The target was V-type ATP synthase subunit E from Myxococcota.

Target sequence: MAGWRDELVEAVKTKAEREAEEVARHKKRVAEALSAAELALSLGSEALRFTGEKLKEKEQAVELAEEADKIRLALGEVSVTLELLRESAVVRVTFADGKPREFDFAKDRHIAPPDVEEYIGRRALEFVRAAQKANPW

Starting binder sequence: SSPLVRAMSPKRKRDYRAFLKRLKSVKGFGEFAKKMSAEILVKLFDLWMAYAEEKRRRAAGLPLSAADAALLD

Co-folded model of the target and the binder:
């Protein structure tokens, strides 16, 4: 039961105490969001593996490099890198010379993990279409 | 299983079990899922089902919710 005593305790807090509490709340949000970010990484990796497999079936010299929190698919000068930033529960998608797209699961509670897969799929489709136009196979 | 799962309607349970099957098929994620609490899995399930519903609404030409519109930036 909240009462005037709880309100008084809150009112007398120092600026430093309030700032420390905000840092703690943010850290908790990151921890709570990490599972969604991990699933997003896994789904996005699945999309990149699928893309690489289909390009290999057409004898394209794709490279796929996987680490615990990072995966990169490359074909010539084109690449896609997917990375999980655990400290912030952010999934970052970077195309070769493009600006990264970041999915911040701690700040944006509505991001569903399959949003990342959808984004990668549409960008991969753009790459494949451009590659076909330049050098049909 | 968890009280959260036992309290679900039959339809929600079927959707949840299908969701868990999908998670198990995601390469590299199955080991994470084994370590997750039912509370975390249900939260992920709710996000997944909201995504699926939004996809259906877009396919049907229905208006986006305010939350979904913010995600599309």
């Amino acid at each position: 039961m909240a009462g005037w005593r709880d309100e008084l305790v809150e009112a007398v807090k120092t600026k430093a105490e309030r700032e420390a509490e905000e840092v703690a709340r943010h850290k908790k949000r990151v921890a709570e969001a990490l599972s969604a970010a991990e699933l997003a990484l896994s789904l996005g990796s699945e999309a990149l593996r699928f893309t690489g497999e289909k390009l290999k079936e057409k004898e394209q010299a794709v490279e796929l490099a996987e680490e615990a929190d990072k995966i990169r698919l490359a074909l010539g000068e084109v690449s896609v890198t997917l990375e999980l930033l655990r400290e912030s529960a952010v999934v970052r998608v970077t195309f070769a010379d493009g600006k990264p797209r970041e999915f911040d699961f701690a700040k944006d509670r509505h991001i569903a993990p399959p949003d990342v897969e959808e984004y990668i799929g549409r960008r991969a489709l753009e790459f494949v279409r451009a590659a076909q136009k330049a050098n049909p196979w | 299983s968890s009280p959260l799962v036992r309290a679900m309607s039959p339809k929600r349970k079927r959707d949840y079990r299908a969701f868990l099957k999908r998670l198990k098929s995601v390469k590299g994620f199955g080991e994470f899922a084994k370590k997750m609490s039912a509370e975390i899995l249900v939260k992920l399930f709710d996000l997944w089902m909201a995504y699926a519903e939004e996809k259906r609404r877009r396919a049907a030409g229905l208006p986006l919710s305010a939350a979904d519109a913010a995600l599309l930036d």

All structures and effects on binding described here were computed, not measured.

The first variant carried the binder swap Tyr51→His, which was predicted to strengthen binding. From helix 4, the tyrosine had rested against the target's Ala112, Pro114 and Asp115 and hydrogen-bonded to Glu118. Histidine kept that packing but made its hydrogen bond to Asp115, suggesting that the shorter side chain placed a polar group well for this carboxylate. The variant became the current lead.

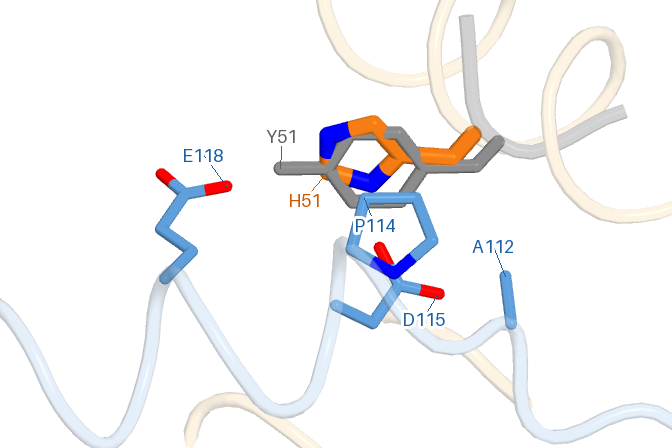
Tyr51→His, with the old side chain in gray, the new one in orange, and target residues Ala112, Pro114, Asp115 and Glu118 in blue. Throughout, dashed lines are the polar contacts of just the one model drawn; a bond that most other predictions lack is treated as absent in the text.

Leu47→Ala/Arg58→Glu, both in helix 4, was predicted to weaken binding greatly. Leu47 had lain against the target's His110, Ala112 and Pro113, while Arg58 had formed a salt bridge with target Glu118, close to the target's similarly charged Arg122. The variant could not be placed reliably on the target. Alanine probably left a hollow, and glutamate may have been repelled by Glu118, but the two effects could not be separated. Neither swap was kept.

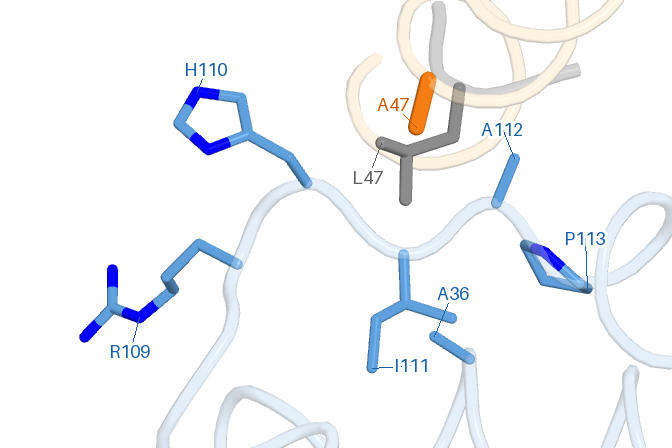
Leu47→Ala, with the variant laid onto the earlier design's pose beside target residues Ala36, Arg109, His110, Ile111, Ala112 and Pro113.

With Leu71→Val in helix 5, predicted binding was far weaker than for the current lead. The leucine had contacted the target's Phe103 and Asp115 and made a backbone hydrogen bond with Arg101, whereas valine only grazed the target's Arg109. Valine is also hydrophobic, but it is shorter and less favorable in a helix, and either difference could have unseated this end of the binder. Leu71 stayed.

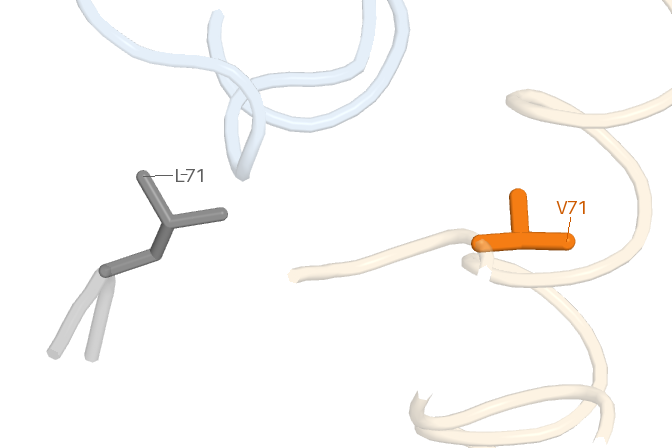
Leu71→Val, with the old binder laid onto the new pose and no target residue near enough to be drawn.

Lys27→Glu left predicted binding essentially unchanged. This binder loop position lay beside the target's Arg49, and the swap turned a pairing of positive charges into a salt bridge. That looked favorable, but charge pairs on loops often contribute little because water competes for both partners, which may have been the case here. The current lead kept its lysine.

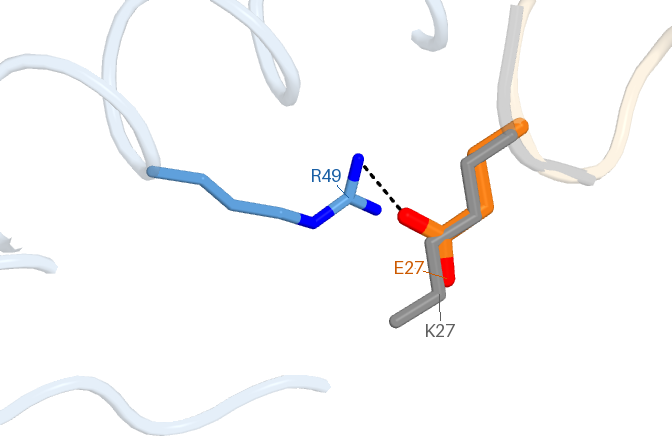
Lys27→Glu beside the target's Arg49.

The pair Leu47→Gln/His51→Tyr was predicted to weaken binding sharply and was dropped. Where leucine had sat on the target's His110, Ala112 and Pro113, glutamine only brushed Ala36, Ile111, Ala112 and Pro113. Tyrosine moved the hydrogen bond from the target's Asp115 back to Glu118, and binder Lys27 gained a backbone hydrogen bond with target Glu46. A polar amide probably suited this largely nonpolar patch poorly, although undoing the earlier histidine swap could also have contributed.

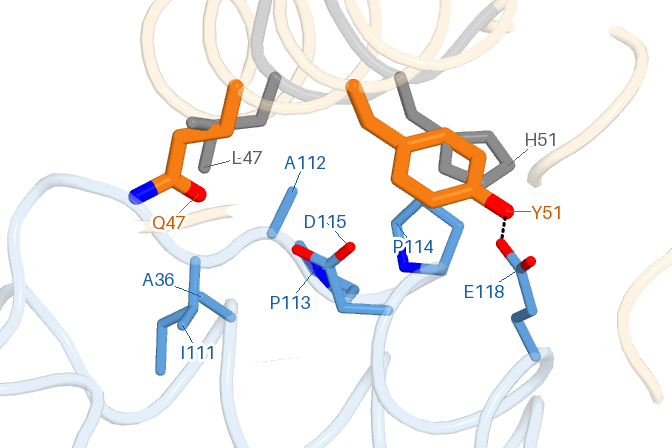
Leu47→Gln/His51→Tyr among target residues Ala36, Ile111, Ala112, Pro113, Pro114, Asp115 and Glu118.

In helix 3, Phe29→Leu brought a large predicted weakening of binding. The phenylalanine had covered Glu38, Leu39 and Ser42 on a target helix, and with leucine no dependable model of the complex emerged. The smaller, branched side chain presumably could not replace the broad face of the ring, so hydrophobic character alone seemed insufficient. Phe29 was retained.

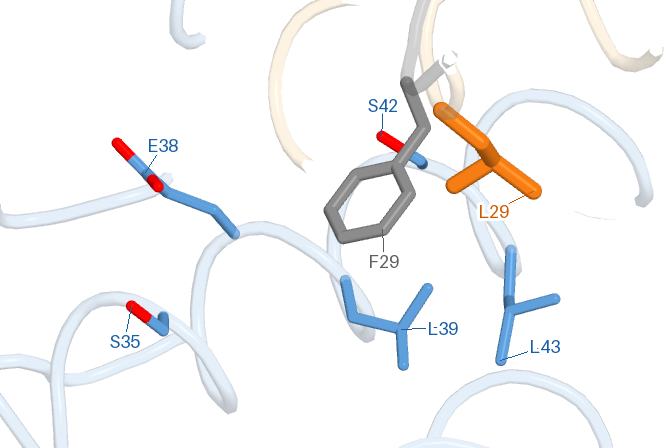
Phe29→Leu with target residues Ser35, Glu38, Leu39, Ser42 and Leu43.

Lys27→Asn/Asp68→Tyr was predicted to weaken binding severely. Both original residues had sat near like charges, Lys27 in its loop by the target's Arg49 and Asp68 in helix 5 by the target's Asp115. Removing those charges might have been expected to help, yet the binder's placement became uncertain, and the contacts did not explain why. Position 27 had tolerated glutamate, which cast some suspicion on the bulky Tyr68 without isolating it. The current lead stood.

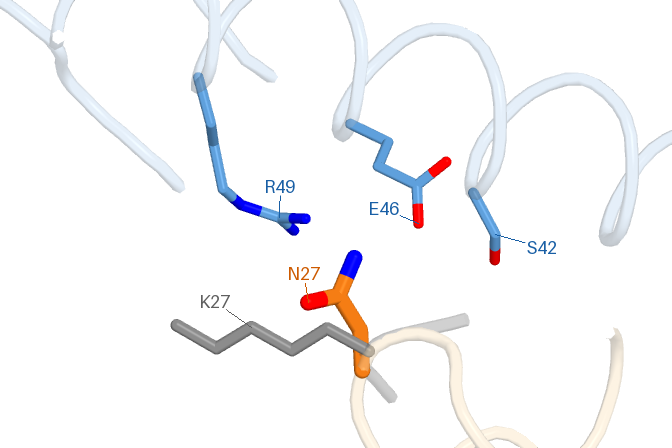
Lys27→Asn, with the variant superimposed on the earlier design's pose near target residues Ser42, Glu46 and Arg49.

Phe29→Tyr added a single hydroxyl group and was predicted to weaken binding greatly. The ring's fit against the target's Glu38, Leu39 and Ser42 gave way to a complex that could not be modelled with any certainty. The hydroxyl may have lacked room, or been buried without a hydrogen-bonding partner. Together with the leucine result, this suggested a site sensitive to the exact shape of the side chain, and Phe29 remained.

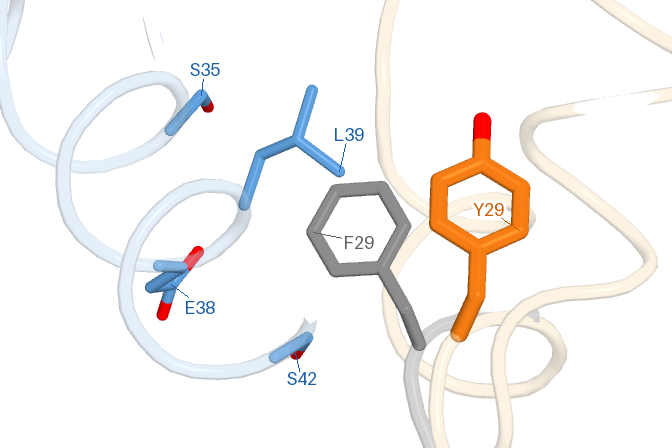
Phe29→Tyr, with the variant overlaid on the earlier design's pose beside target residues Ser35, Glu38, Leu39 and Ser42.

For Leu23→Lys in helix 2, the prediction was much weaker binding, and the swap was discarded. Leu23 had made a hydrophobic contact with the target's Leu39, and the variant had no convincing bound arrangement. A likely reason was the cost of stripping water from a charged amine and setting it against a side chain that could offer no polar partner.

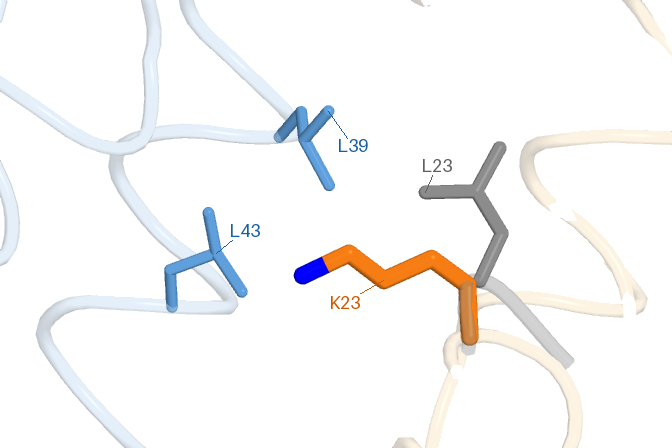
Leu23→Lys, with the variant placed on the earlier design's pose near target residues Leu39 and Leu43.

His51→Trp was predicted to weaken binding by a wide margin. Tryptophan still lay against the target's Ala112 and Pro114, but it lost both the packing and the hydrogen bond that histidine had made with Asp115. Histidine and tyrosine had each reached a target carboxylate from this position, while the larger indole bonded to neither, so a polar contact appeared to matter more than extra ring surface. His51 was kept.

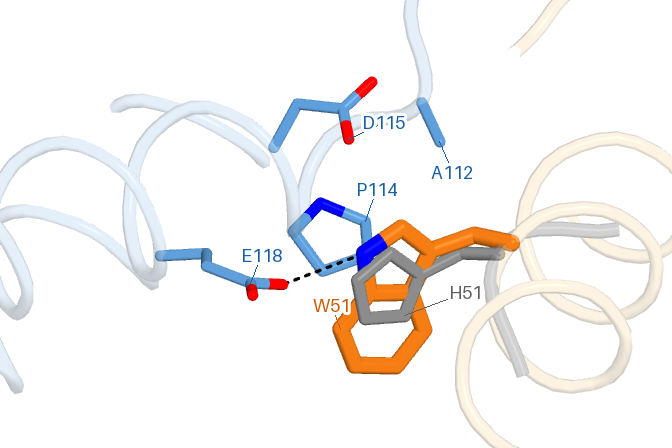
His51→Trp with target residues Ala112, Pro114, Asp115 and Glu118.

Glu54→Arg, a charge reversal in helix 4, was predicted to strengthen binding. The glutamate had made no lasting contact with the target, whereas arginine formed a salt bridge with its Asp115. Elsewhere, binder Lys55 settled against target Glu118 and binder Leu72 gained a backbone hydrogen bond with target Arg122, although binder Arg58 lost its salt bridge with Glu118. A long, positive side chain probably complemented this acidic stretch better than another carboxylate had. This variant became the current lead.

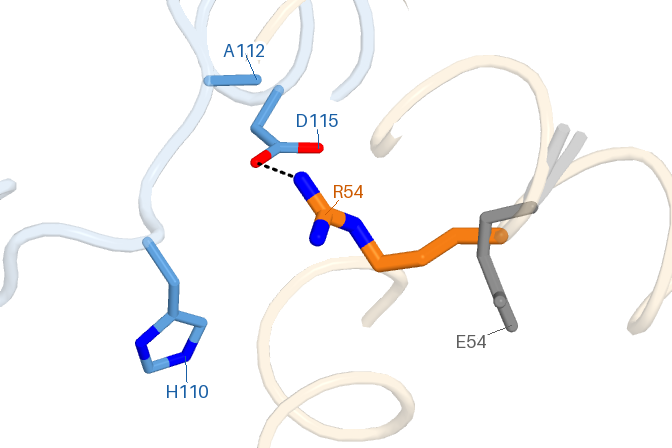
Glu54→Arg near the target's His110, Ala112 and Asp115.

With Phe32→Lys/Lys43→Phe, predicted binding strengthened, and both swaps entered the current lead. In helix 3, Phe32 had leaned on the target's Glu38, and lysine instead made a salt bridge with it, despite coming near the target's positive Arg86. In helix 4, Lys43 had lacked a consistent partner, while phenylalanine lay against the target's Glu32 and Arg109, perhaps using the nonpolar stems of those charged residues. Either new contact could have helped, and neither swap was tested alone.

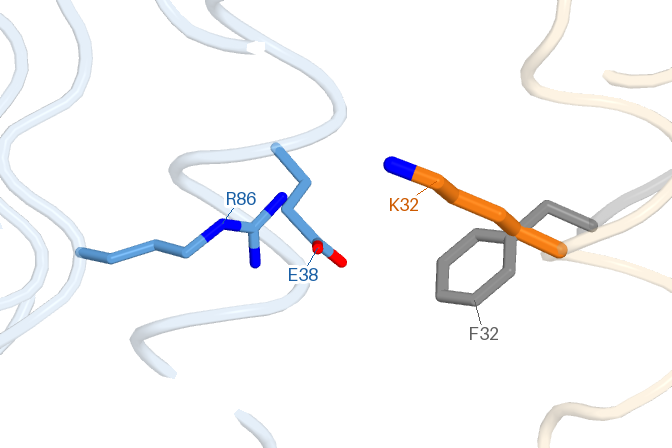
Phe32→Lys with the target's Glu38 and Arg86.

Leu47→Tyr was predicted to weaken binding and was not adopted. Tyrosine kept leucine's contacts with the target's Ala112 and Pro113, exchanged His110 for Arg109 and Ile111, and hydrogen-bonded to the Arg109 backbone. However, binder His51 and Lys55 both lost their packing against target Glu118, and binder Leu71 parted from target Ile111. The bigger side chain may have nudged neighboring parts of the binder away, costing more than its own new contacts supplied.

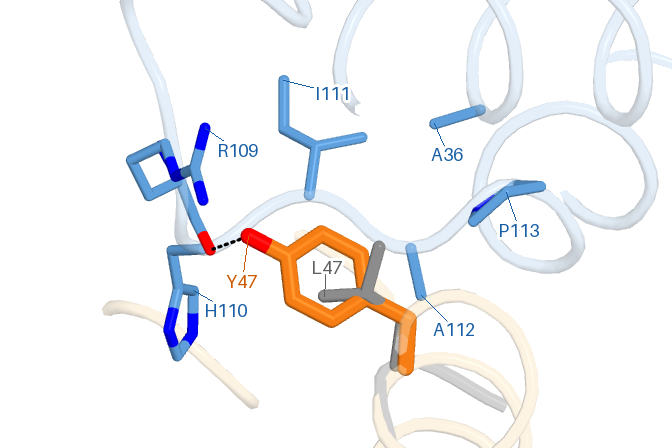
Leu47→Tyr among target residues Ala36, Arg109, His110, Ile111, Ala112 and Pro113.

The adjacent helix 4 swaps Leu47→Phe/Trp48→Phe gave far weaker predicted binding. Phe47 touched the target's Ala112 and Pro113 but, like tyrosine, met Arg109 in place of His110. Phe48 preserved tryptophan's contacts with the target's Leu43 and Pro114 and added Leu39. Binder Leu44 also reached Leu39, and binder Arg22 gained a salt bridge with target Glu117. These contacts did not account for so large a loss. A poorly fitting ring at 47 or a smaller one at 48 could have been responsible, and both swaps were set aside.

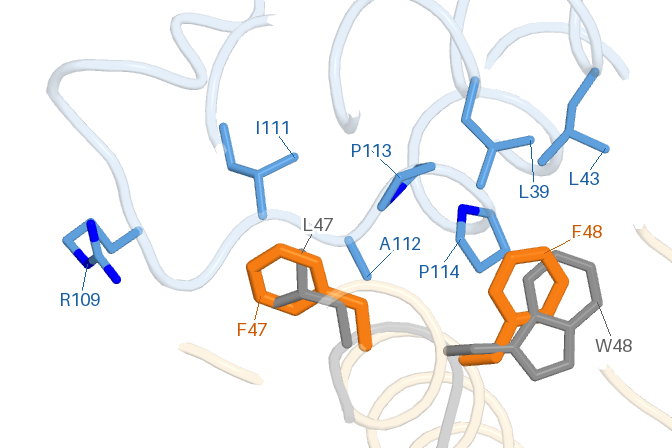
Leu47→Phe/Trp48→Phe with target residues Leu39, Leu43, Arg109, Ile111, Ala112, Pro113 and Pro114.

Phe43→Tyr/His51→Tyr made little difference to predicted binding. Tyr43 lay on the target's Glu32 and Arg109 as phenylalanine had, and Tyr51 again shifted the hydrogen bond from target Asp115 to Glu118. Binder Lys55 stopped packing against Glu118, while binder Lys27 gained a backbone hydrogen bond with target Glu46. Histidine's earlier advantage may have shrunk now that binder Arg54 also engaged Asp115, or Tyr43 may have offset a loss. The current lead was unchanged.

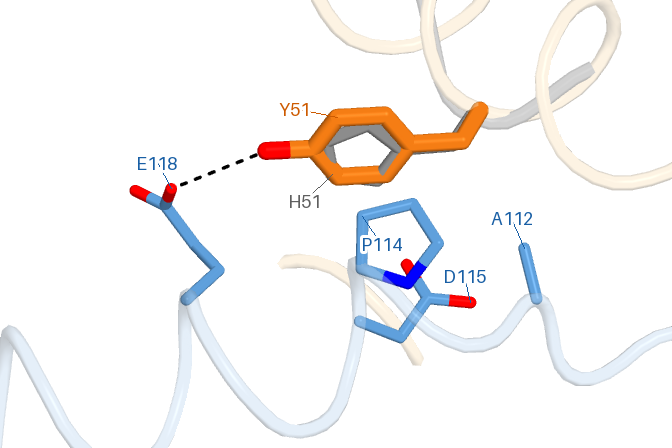
His51→Tyr beside target residues Ala112, Pro114, Asp115 and Glu118.

After Arg22→Ser/Lys55→Met, predicted binding stayed about level. In helix 2, serine gave up arginine's salt bridge with the target's Glu46 and found no stable replacement. In helix 4, methionine still rested on the target's Glu118 but could not pair with its charge as lysine had. Binder His51 also lost its packing on Glu118, binder Arg58 came near target Arg122, and binder Lys27 made a backbone hydrogen bond with Glu46. The two salt bridges thus seemed dispensable in this setting, though neither swap was carried forward.

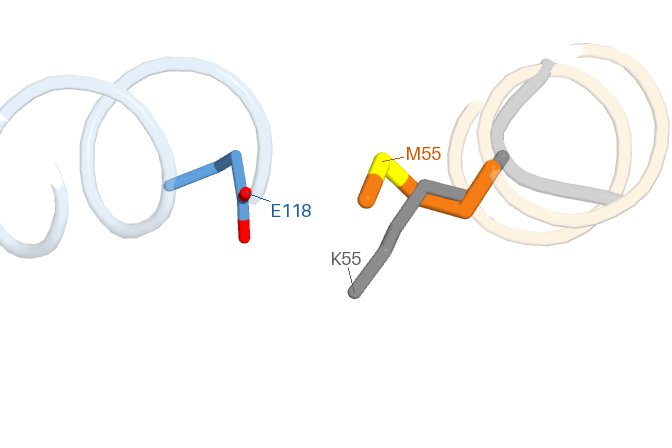
Lys55→Met next to the target's Glu118.

Leu23→Val/Lys27→Glu was predicted to leave binding much as it was. Valine maintained leucine's contact with the target's Leu39, and glutamate again formed a salt bridge with the target's Arg49 where lysine had presented a like charge. Binder Phe29 lost its contact with target Ser42. Set against the lysine variant, this suggested that position 23 needed a nonpolar side chain more than a particular size, although the two swaps could have masked each other. The current lead kept Leu23 and Lys27.

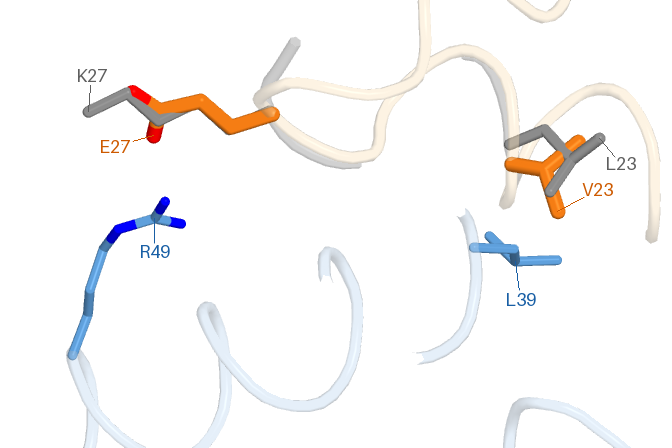
Leu23→Val/Lys27→Glu with the target's Leu39 and Arg49.

The best design overall carried Tyr51→His, Glu54→Arg and Phe32→Lys/Lys43→Phe. It was predicted to bind far more strongly than the starting binder, and its interface was modelled with confidence.

Final binder sequence: SSPLVRAMSPKRKRDYRAFLKRLKSVKGFGEKAKKMSAEILVFLFDLWMAHAERKRRRAAGLPLSAADAALLD

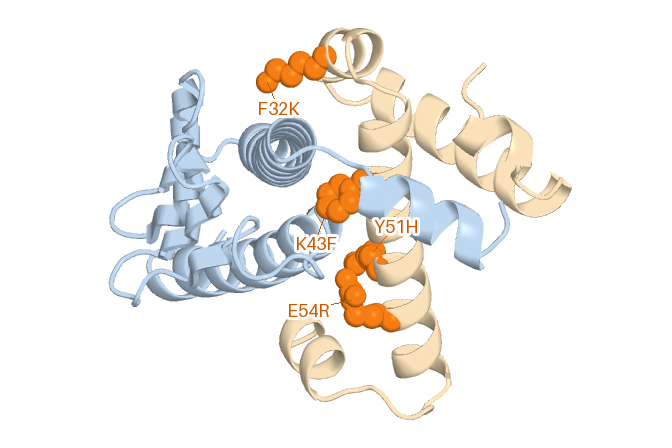
The whole final complex, with the target in pale blue, the binder in pale orange, and the side chains that differ from the start as orange spheres.

The predictions favored a binder with closely fitted nonpolar side chains on two parts of the target, the helix around Leu39 and the stretch from His110 to Asp115. On the binder, that meant phenylalanine at 29, leucine or valine at 23, and leucine at 47 and 71. Binder Trp48 spanned both parts and appeared worth keeping, though it was never changed alone. Around this core, the predictions favored partners for the target's acidic residues, especially histidine at binder position 51 and arginine at 54 for target Asp115, along with the combination of lysine at 32 and phenylalanine at 43. Salt bridges from binder positions 22, 27 and 55 seemed to matter little. The swaps to avoid, on these predictions, were lysine at 23, leucine or tyrosine at 29, tyrosine at 47, tryptophan at 51 and valine at 71, and probably also alanine, glutamine or phenylalanine at 47, each of which was tested only as part of a pair.